Client: The target is a bacterial Ser/Thr phosphatase family protein: MRFYIADCHFYHEALNTKMDKRGFASAEQMNEYMIQRWNEKVRSCDETVILGDFSFGDAMQTNSLLKQLNGKKYLIEGNHDRYLKYRRFDKSLFEWIEPYKEIHDNGRKVILSHYPVMCYNGQYRLNEKGEPKTYMLYGHVHDTRDELLIDHFIRATRQTSFLDFEGKEKTIPCCMINCFCVFSDYAPLTLDEWIENDQMRRRQLVEKFSN

The starting design is a 67-residue minibinder: SDEDDEDDPLVKEKKMFMKMSEAERKKYVWALYKDDLQRSYGPDESNPHIQSDFAALFEEFEKQVLK

Predicted structure:
């Protein structure tokens, strides 16, 4: 099976009390919990796409971490993946490292970027049931004000109508999903699980904007 | 050993950081975290939350580099 997760920030002690305010007692406790959540979900035969900002550890810490995590790992490079710069980091622990990638997942196109990409490639494509055929998976913004702005863009896009070449009214699909690890309680999720998680989470955001 | 090799990026960064003044170190680390902090708290660098969070991030980063 293929899983997705973003912004794990392994070894990043400050995020427990600052910014994300994750609330673990230490980076060690945070790392152990996140490893447990990963290994409960991901088997050795599975694959996980990491949407950047994976580790704030050094090269040796990140090598050790990747060996403890089940399955094959694929990295979309974030802006804080500093371990990649050091000679002692084993890049072969990732199957590939890319800044951007387009893949397929059970007949759906998936746009992979650390950064949110508005107006993404394949956005207008629907299957024969009229369901979106392309999903844009991102990280970077965590659960900040920028995520609320992105949610506003998504809603405005979905409320916009146009006439197709046959004169039929259509709305614009917008399937941007923030795979921020906190939203899944630190577990990597499949595409279908992220779709469901995102729908539920954004319903709660409607309540915030209504006020 | 590889740890003493002057071409090792870890050794180079540590040596560079040791030669920096505190102000230079803060500028270097600020460039790494500025966008994240301003995304959380807005653009005003004098915001007490930005200053407090940056102080913790800087202390953590400095400890790691000089380790």
């Amino acid at each position: 099976m293929r899983f997705y997760i973003a912004d794990c920030h392994f070894y990043h002690e400050a995020l427990n009390t600052k910014m994300d305010k994750r609330g673990f007692a230490s980076a060690e406790q945070m790392n152990e919990y996140m490893i447990q959540r990963w290994n409960e979900k991901v088997r050795s035969c599975d694959e996980t796409v990491i949407l950047g900002d994976f580790s704030f550890g050094d090269a040796m810490q990140t090598n050790s971490l990747l060996k403890q995590l089940n399955g094959k790992k694929y990295l979309i490079e974030g802006n804080h993946d500093r371990y990649l710069k050091y000679r002692r980091f084993d890049k072969s622990l990732f199957e590939w490292i890319e800044p951007y990638k387009e893949i397929h997942d059970n007949g759906r196109k998936v746009i992979l970027s650390h950064y949110p990409v508005m107006c993404y490639n394949g956005q207008y494509r629907l299957n024969e049931k009229g369901e979106p055929k392309t999903y844009m998976l991102y990280g970077h913004v965590h659960d900040t004000r920028d995520e609320l702005l992105i949610d506003h863009f998504i809603r405005a896009t979905r409320q916009t109508s146009f006439l197709d070449f046959e004169g039929k009214e259509k709305t614009i699909p917008c399937c941007m999903i923030n795979c921020f690890c906190v939203f899944s309680d630190y577990a990597p999720l499949t595409l279908d699980e992220w779709i469901e998680n995102d729908q539920m989470r954004r319903r709660q955001l409607v309540e915030k904007f209504s006020n | 050993s590889d740890e003493d090799d002057e071409d090792d990026p870890l050794v180079k960064e540590k040596k560079m950081f040791m030669k920096m003044s505190e102000a230079e170190r803060k500028k270097y680390v600020w460039a790494l975290y500025k966008d994240d902090l301003q995304r959380s708290y807005g653009p005003d660098e004098s915001n007490p939350h930005i200053q407090s969070d940056f102080a913790a991030l800087f202390e953590e980063f400095e400890k790691q580099v000089l380790k």

Where do they meet?

Consultant: Binder helix 1 lies against target Arg82 and Tyr86. Helix 2 reaches target Met19, His80, His140 and Asp146, while helix 3 covers target Glu13, Ala14, Lys18 and Phe56. These structures, and every verdict on whether binding improves, declines or holds, are computed rather than measured.

Client: What does Glu13Trp do in binder helix 1?

Consultant: Predicted affinity falls. Binder Glu13 forms a salt bridge with target Arg82 and a hydrogen bond to Tyr86, and the tryptophan design has no reliable placement. Trading a complementary charge for a bulky ring probably costs it. The start remains the running best.

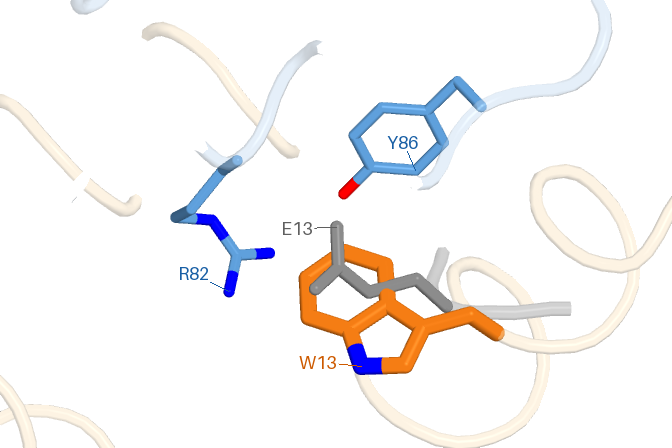
Glu13Trp is overlaid on the earlier pose, with the old side chain gray, the new one orange, and target Arg82 and Tyr86 blue. The close-ups each come from a single predicted structure, whose polar contacts are dashed; a bond that most other predictions lack is treated as absent in the text.

Client: And Glu3Asp in the opening loop, with Pro9Glu in helix 1?

Consultant: Predicted affinity is about the same, so neither is kept. Asp3 gives up the salt bridge and packing with target Arg88. Pro9 rests against target Tyr86, whereas Glu9 only grazes Lys85. The old contacts seem to count for little.

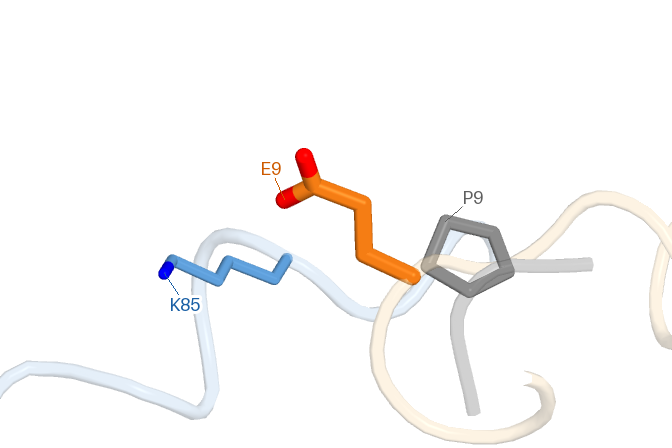
Pro9Glu appears near target Lys85, with the old binder laid onto the new pose.

Client: What about Glu3His alone?

Consultant: It is computed to be neutral and is set aside. Histidine loses the salt bridge and merely brushes target Arg88. Elsewhere, binder Asp8 gains contact with target Arg87 and binder Asp53 pairs with target Lys18, while binder Leu57 leaves target Ala14. The charge at position 3 looks dispensable.

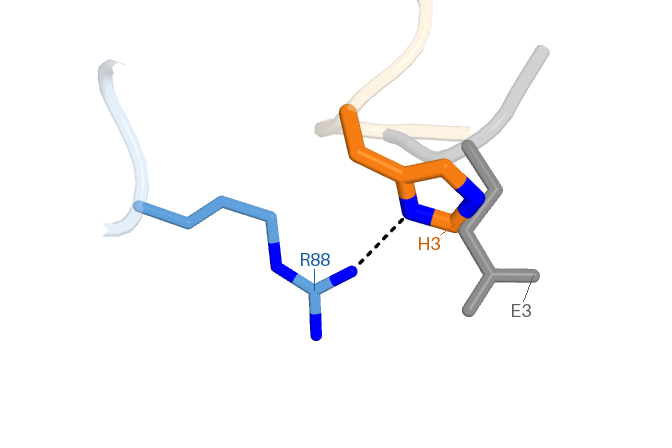
Glu3His is shown with target Arg88.

Client: How do Ser52Pro and Leu57Gly fare in helix 3?

Consultant: They are predicted to weaken binding and are dropped. Ser52 hydrogen-bonds to target Lys18, and Leu57 nestles against target Ala14 and Met19. Once they are replaced, the pose is uncertain. Proline lacks the hydroxyl, glycine lacks the hydrophobic bulk, and both can destabilize a helix, so either could be responsible.

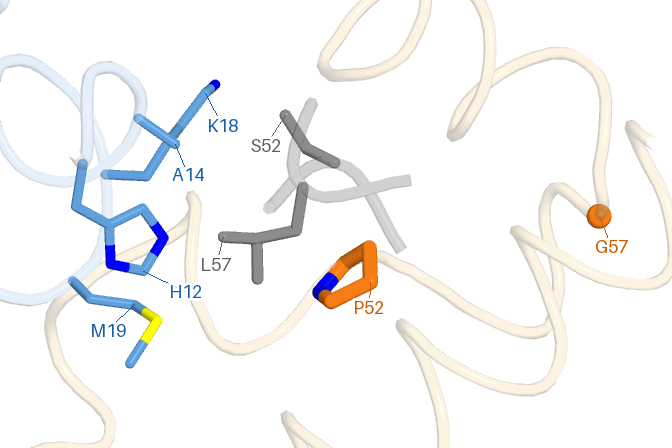
Ser52Pro and Leu57Gly are overlaid on the earlier pose beside target Ala14, Lys18 and Met19.

Client: What happens with Glu60Gln in that helix?

Consultant: Predicted binding holds level, and Glu60 stays. Glutamate hydrogen-bonds to the backbone of target Glu13 and Ala14. Glutamine bonds to the target Tyr11 backbone instead, still leaning on Glu13. Binder Arg39 and Asp53 lose hydrogen bonds to target His140 and Met19, respectively, with no evident penalty.

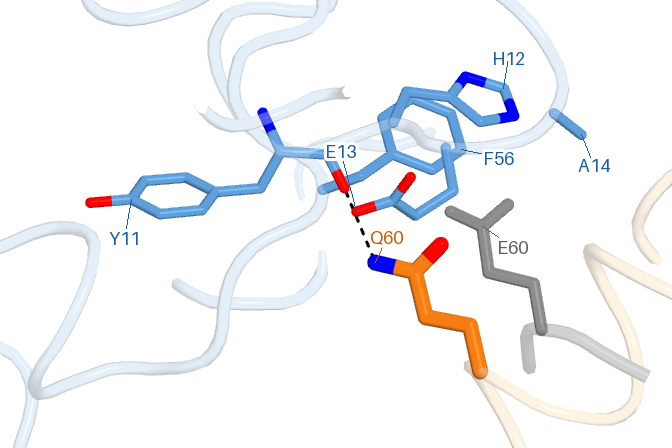
Glu60Gln is shown among target Tyr11, Glu13 and Ala14.

Client: And Tyr28Gln in helix 2, together with Asp53Trp in helix 3?

Consultant: That design is computed to be unfavorable, so the start still leads. Tyr28 only skims target Arg82, while Asp53 lies against target Lys18 and hydrogen-bonds to the Met19 backbone. No dependable pose emerges for the pair. Tryptophan may crowd that spot, but its effect isn't isolated.

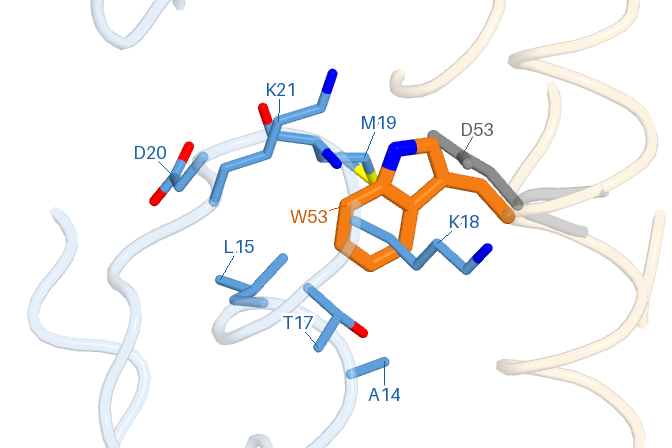
Asp53Trp is overlaid on the earlier pose near target Lys18, Met19 and Asp20.

Client: What does Ser40Arg do in helix 2?

Consultant: Predicted affinity rises sharply, and this becomes the running best. Serine scarcely reaches target Thr144. Arginine lies along target Met19 and Thr144, hydrogen-bonds to the Met19 backbone, and forms salt bridges with Asp20 and Asp143. Its length and positive charge appear to suit this acidic patch, outweighing a lost contact between binder Leu57 and target Ala14.

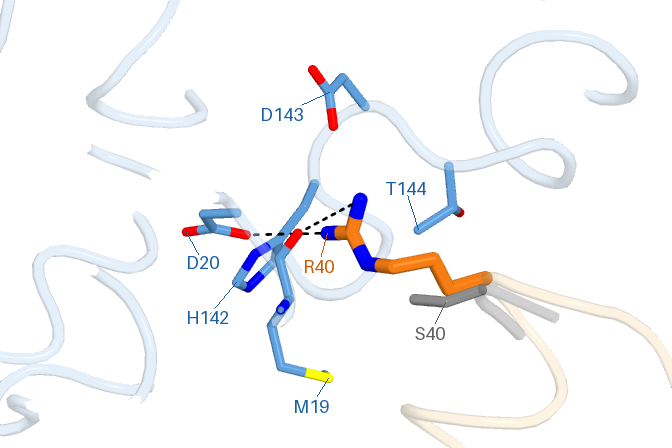
Ser40Arg is shown with target Met19, Asp20, Asp143 and Thr144.

Client: On that background, what about Glu13Trp with Gln64Trp?

Consultant: Predicted affinity falls steeply, and both are discarded. Binder Glu13 pairs with target Arg82, while Gln64 in helix 3 touches target Phe56 and hydrogen-bonds to its backbone. The new design cannot be placed with confidence. Glu13Trp is already unfavorable alone in the starting design, so the share due to Gln64Trp is unclear.

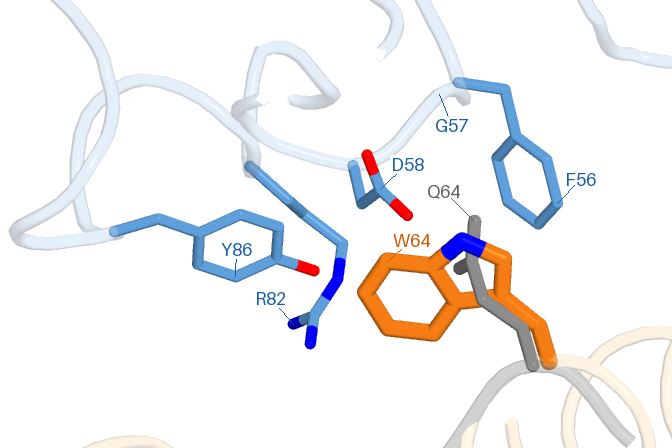
Gln64Trp is overlaid on the earlier pose beside target Phe56, Gly57 and Asp58.

Client: How does Glu60Asp compare?

Consultant: It is predicted to strengthen binding and joins Arg40 in the running best. Aspartate keeps the backbone hydrogen bonds to target Glu13 and Ala14, loses one to His12, and adds packing against Glu13. Binder Tyr33, Leu57 and Gln64 gain contacts with target His12, Ala14 and Gln61, respectively. Since the longer glutamine makes no difference earlier, a shorter side chain may let helix 3 settle more snugly.

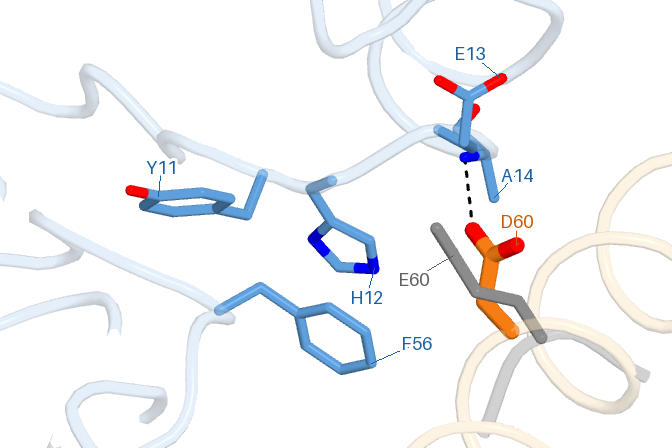
Glu60Asp is shown with target His12, Glu13, Ala14 and Phe56.

Client: And Asp8Asn in the opening loop, plus Arg40Pro?

Consultant: The pair is computed to be strongly unfavorable and isn't kept. Position 8 shifts its hydrogen bond from the backbone of target Arg87 to that of Lys85. Pro40 still touches target Thr144 but loses the Asp20 salt bridge and the Met19 contacts. That loss, with proline's strain on a helix, is a plausible cause, though Asp8Asn may contribute.

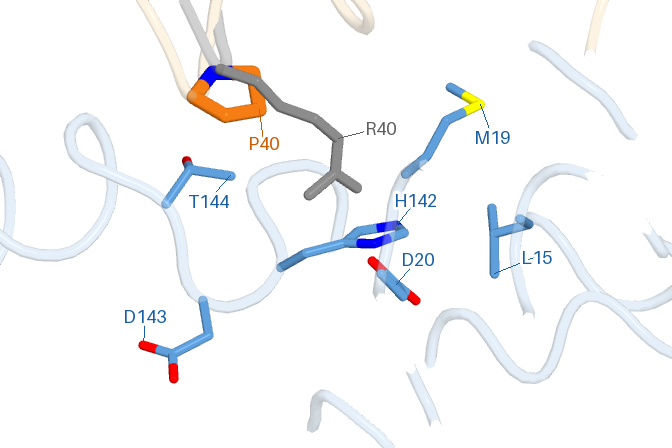
Arg40Pro is shown near target Met19, Asp20 and Thr144.

Client: What comes of Leu10Gln in helix 1 and Leu32Tyr in helix 2?

Consultant: Predicted affinity rises, and both enter the running best. Leu10 lies against target Lys85 and Tyr86; glutamine keeps the Tyr86 contact and hydrogen-bonds to the Ala59 backbone. Leu32 hardly meets target His80 and Arg82, whereas tyrosine presses against both and hydrogen-bonds to His80. Each mutation offers a polar group to a polar partner, so either or both may help.

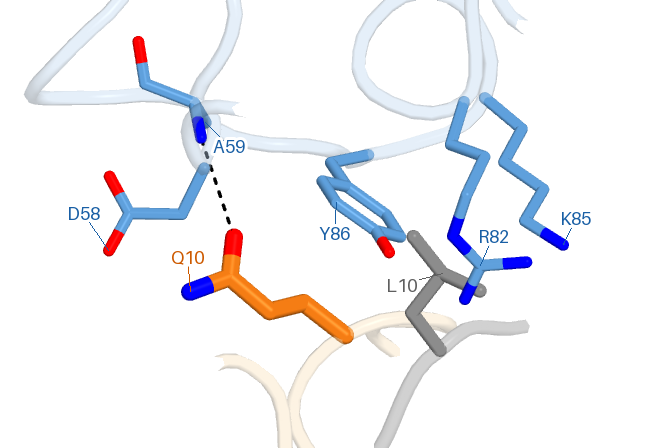
Leu10Gln is shown with target Ala59, Lys85 and Tyr86.

Client: What if helix 2 takes Tyr32Leu and Tyr33Leu?

Consultant: Binding is predicted to weaken greatly, so the tyrosines stay. Tyr32 engages target His80 and Arg82, while Tyr33 sits against target His12 and His80 and hydrogen-bonds to His12. With leucines, which lack both ring and hydroxyl, the pose is unresolved. Earlier designs dock with Leu32, which points toward Tyr33 without proving it.

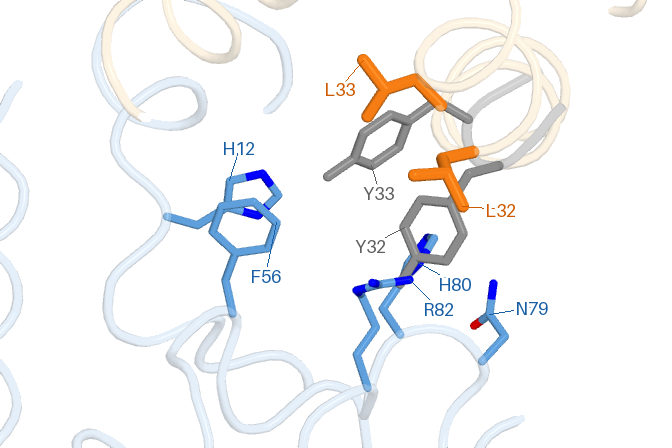
Tyr32Leu and Tyr33Leu are overlaid on the earlier pose near target His12, His80 and Arg82.

Client: And Arg39Lys in helix 2, with Leu57Ile in helix 3?

Consultant: Predicted affinity falls a long way, and neither is retained. Arg39 hydrogen-bonds to target His140, runs along Val141 and Thr144, and pairs with Asp146. Leu57 covers target Ala14 and Met19. The altered design has no trustworthy pose. Lysine keeps the charge and isoleucine the hydrophobicity, so shape or hydrogen-bond geometry probably matters at one or both sites.

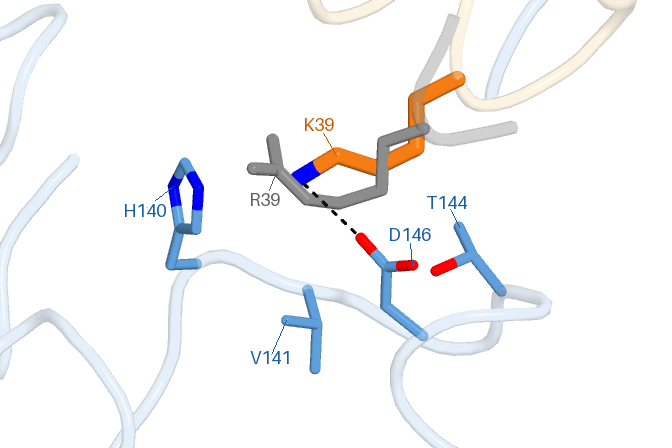
Arg39Lys is shown with target His140, Val141, Thr144 and Asp146.

Client: What does Asp4Gly do in the opening loop?

Consultant: Predicted affinity is essentially unchanged, as is the running best. Neither aspartate nor glycine holds a lasting contact with the target here, which fits that result.

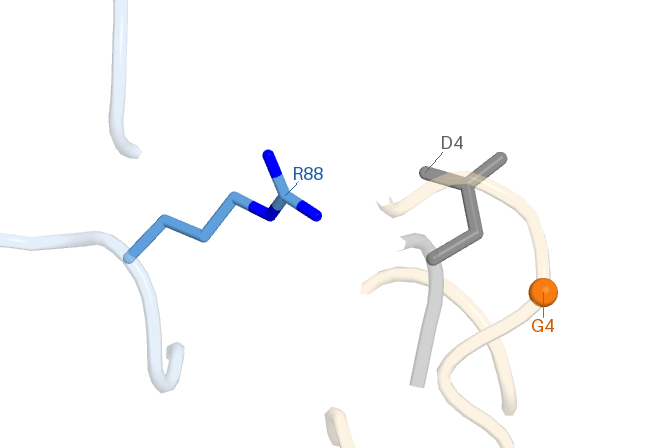
Asp4Gly is shown with target Arg88.

Client: How about Asp36Asn in helix 2?

Consultant: It is computed to be highly unfavorable and is rejected. Asp36 rests against target His80 and hydrogen-bonds to it, but the asparagine design finds no convincing placement. The two residues are nearly the same size, suggesting that the site needs the negative charge or the carboxylate's accepting oxygens.

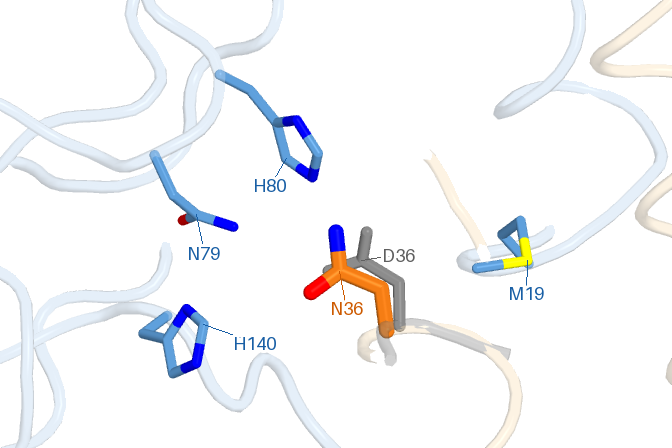
Asp36Asn is overlaid on the earlier pose near target Asn79, His80 and His140.

Client: And Glu3Asp by itself?

Consultant: Predicted binding stays about the same, so Glu3 remains. In this background, neither acid keeps a steady hold on the target, consistent with the earlier tolerance at this loop position.

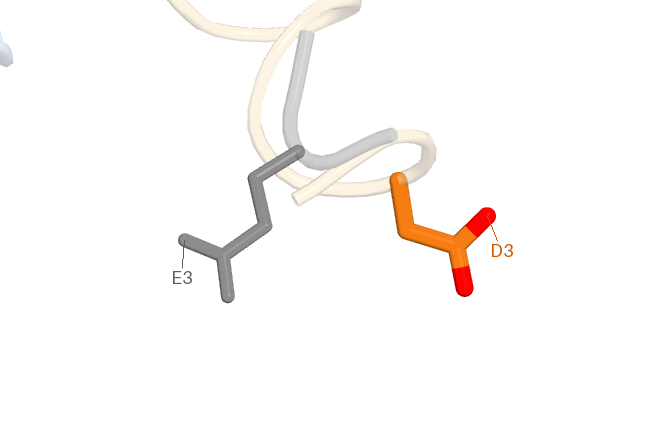
Glu3Asp is shown with the old binder laid onto the new pose and no target residue close enough to draw.

Client: What does Asp36Arg give?

Consultant: It is predicted to weaken binding severely, and Asp36 stays. The acid that bonds to target His80 gives way to a long, positive side chain, and no reliable pose results. Crowding may contribute, but loss of the carboxylate would explain both this and the asparagine result.

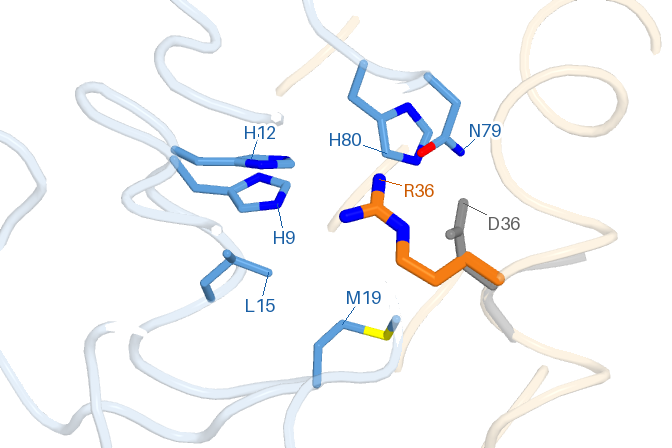
Asp36Arg is overlaid on the earlier pose near target His12, Asn79 and His80.

Client: Which design comes out best overall?

Consultant: The one carrying Leu10Gln, Leu32Tyr, Ser40Arg and Glu60Asp, with a confidently modelled interface and predicted affinity far above the start: SDEDDEDDPQVKEKKMFMKMSEAERKKYVWAYYKDDLQRRYGPDESNPHIQSDFAALFEDFEKQVLK

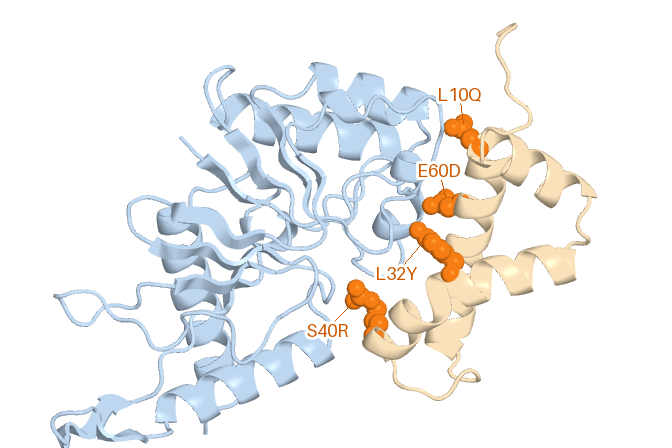
The whole final complex shows the target pale blue and the binder pale orange, with side chains that differ from the start as orange spheres.

Client: So what does this target want from a binder?

Consultant: The predictions favor an interface centered on helix 2, most clearly an arginine at 40 reaching target Asp20 and Asp143, and an aspartate at 36 facing target His80. Paired mutations also support, less directly, Arg39 beside target Asp146 and tyrosines at 32 and 33 against the target's histidines.

On helix 1, they favor Glu13 opposite target Arg82, and possibly Gln10. On helix 3, they prefer a short aspartate at 60 against the backbone of target Glu13 and Ala14. Binder Ser52, Asp53, Leu57 and Gln64 seem worth keeping, though none is changed alone.

They disfavor losing the carboxylate at 36, and designs that put tryptophan in place of polar contacts, or proline or glycine at contact positions in helices 2 and 3. Even conservative swaps can be costly there, whereas loop positions 3 and 4 tolerate the mutations tried and gain nothing from them.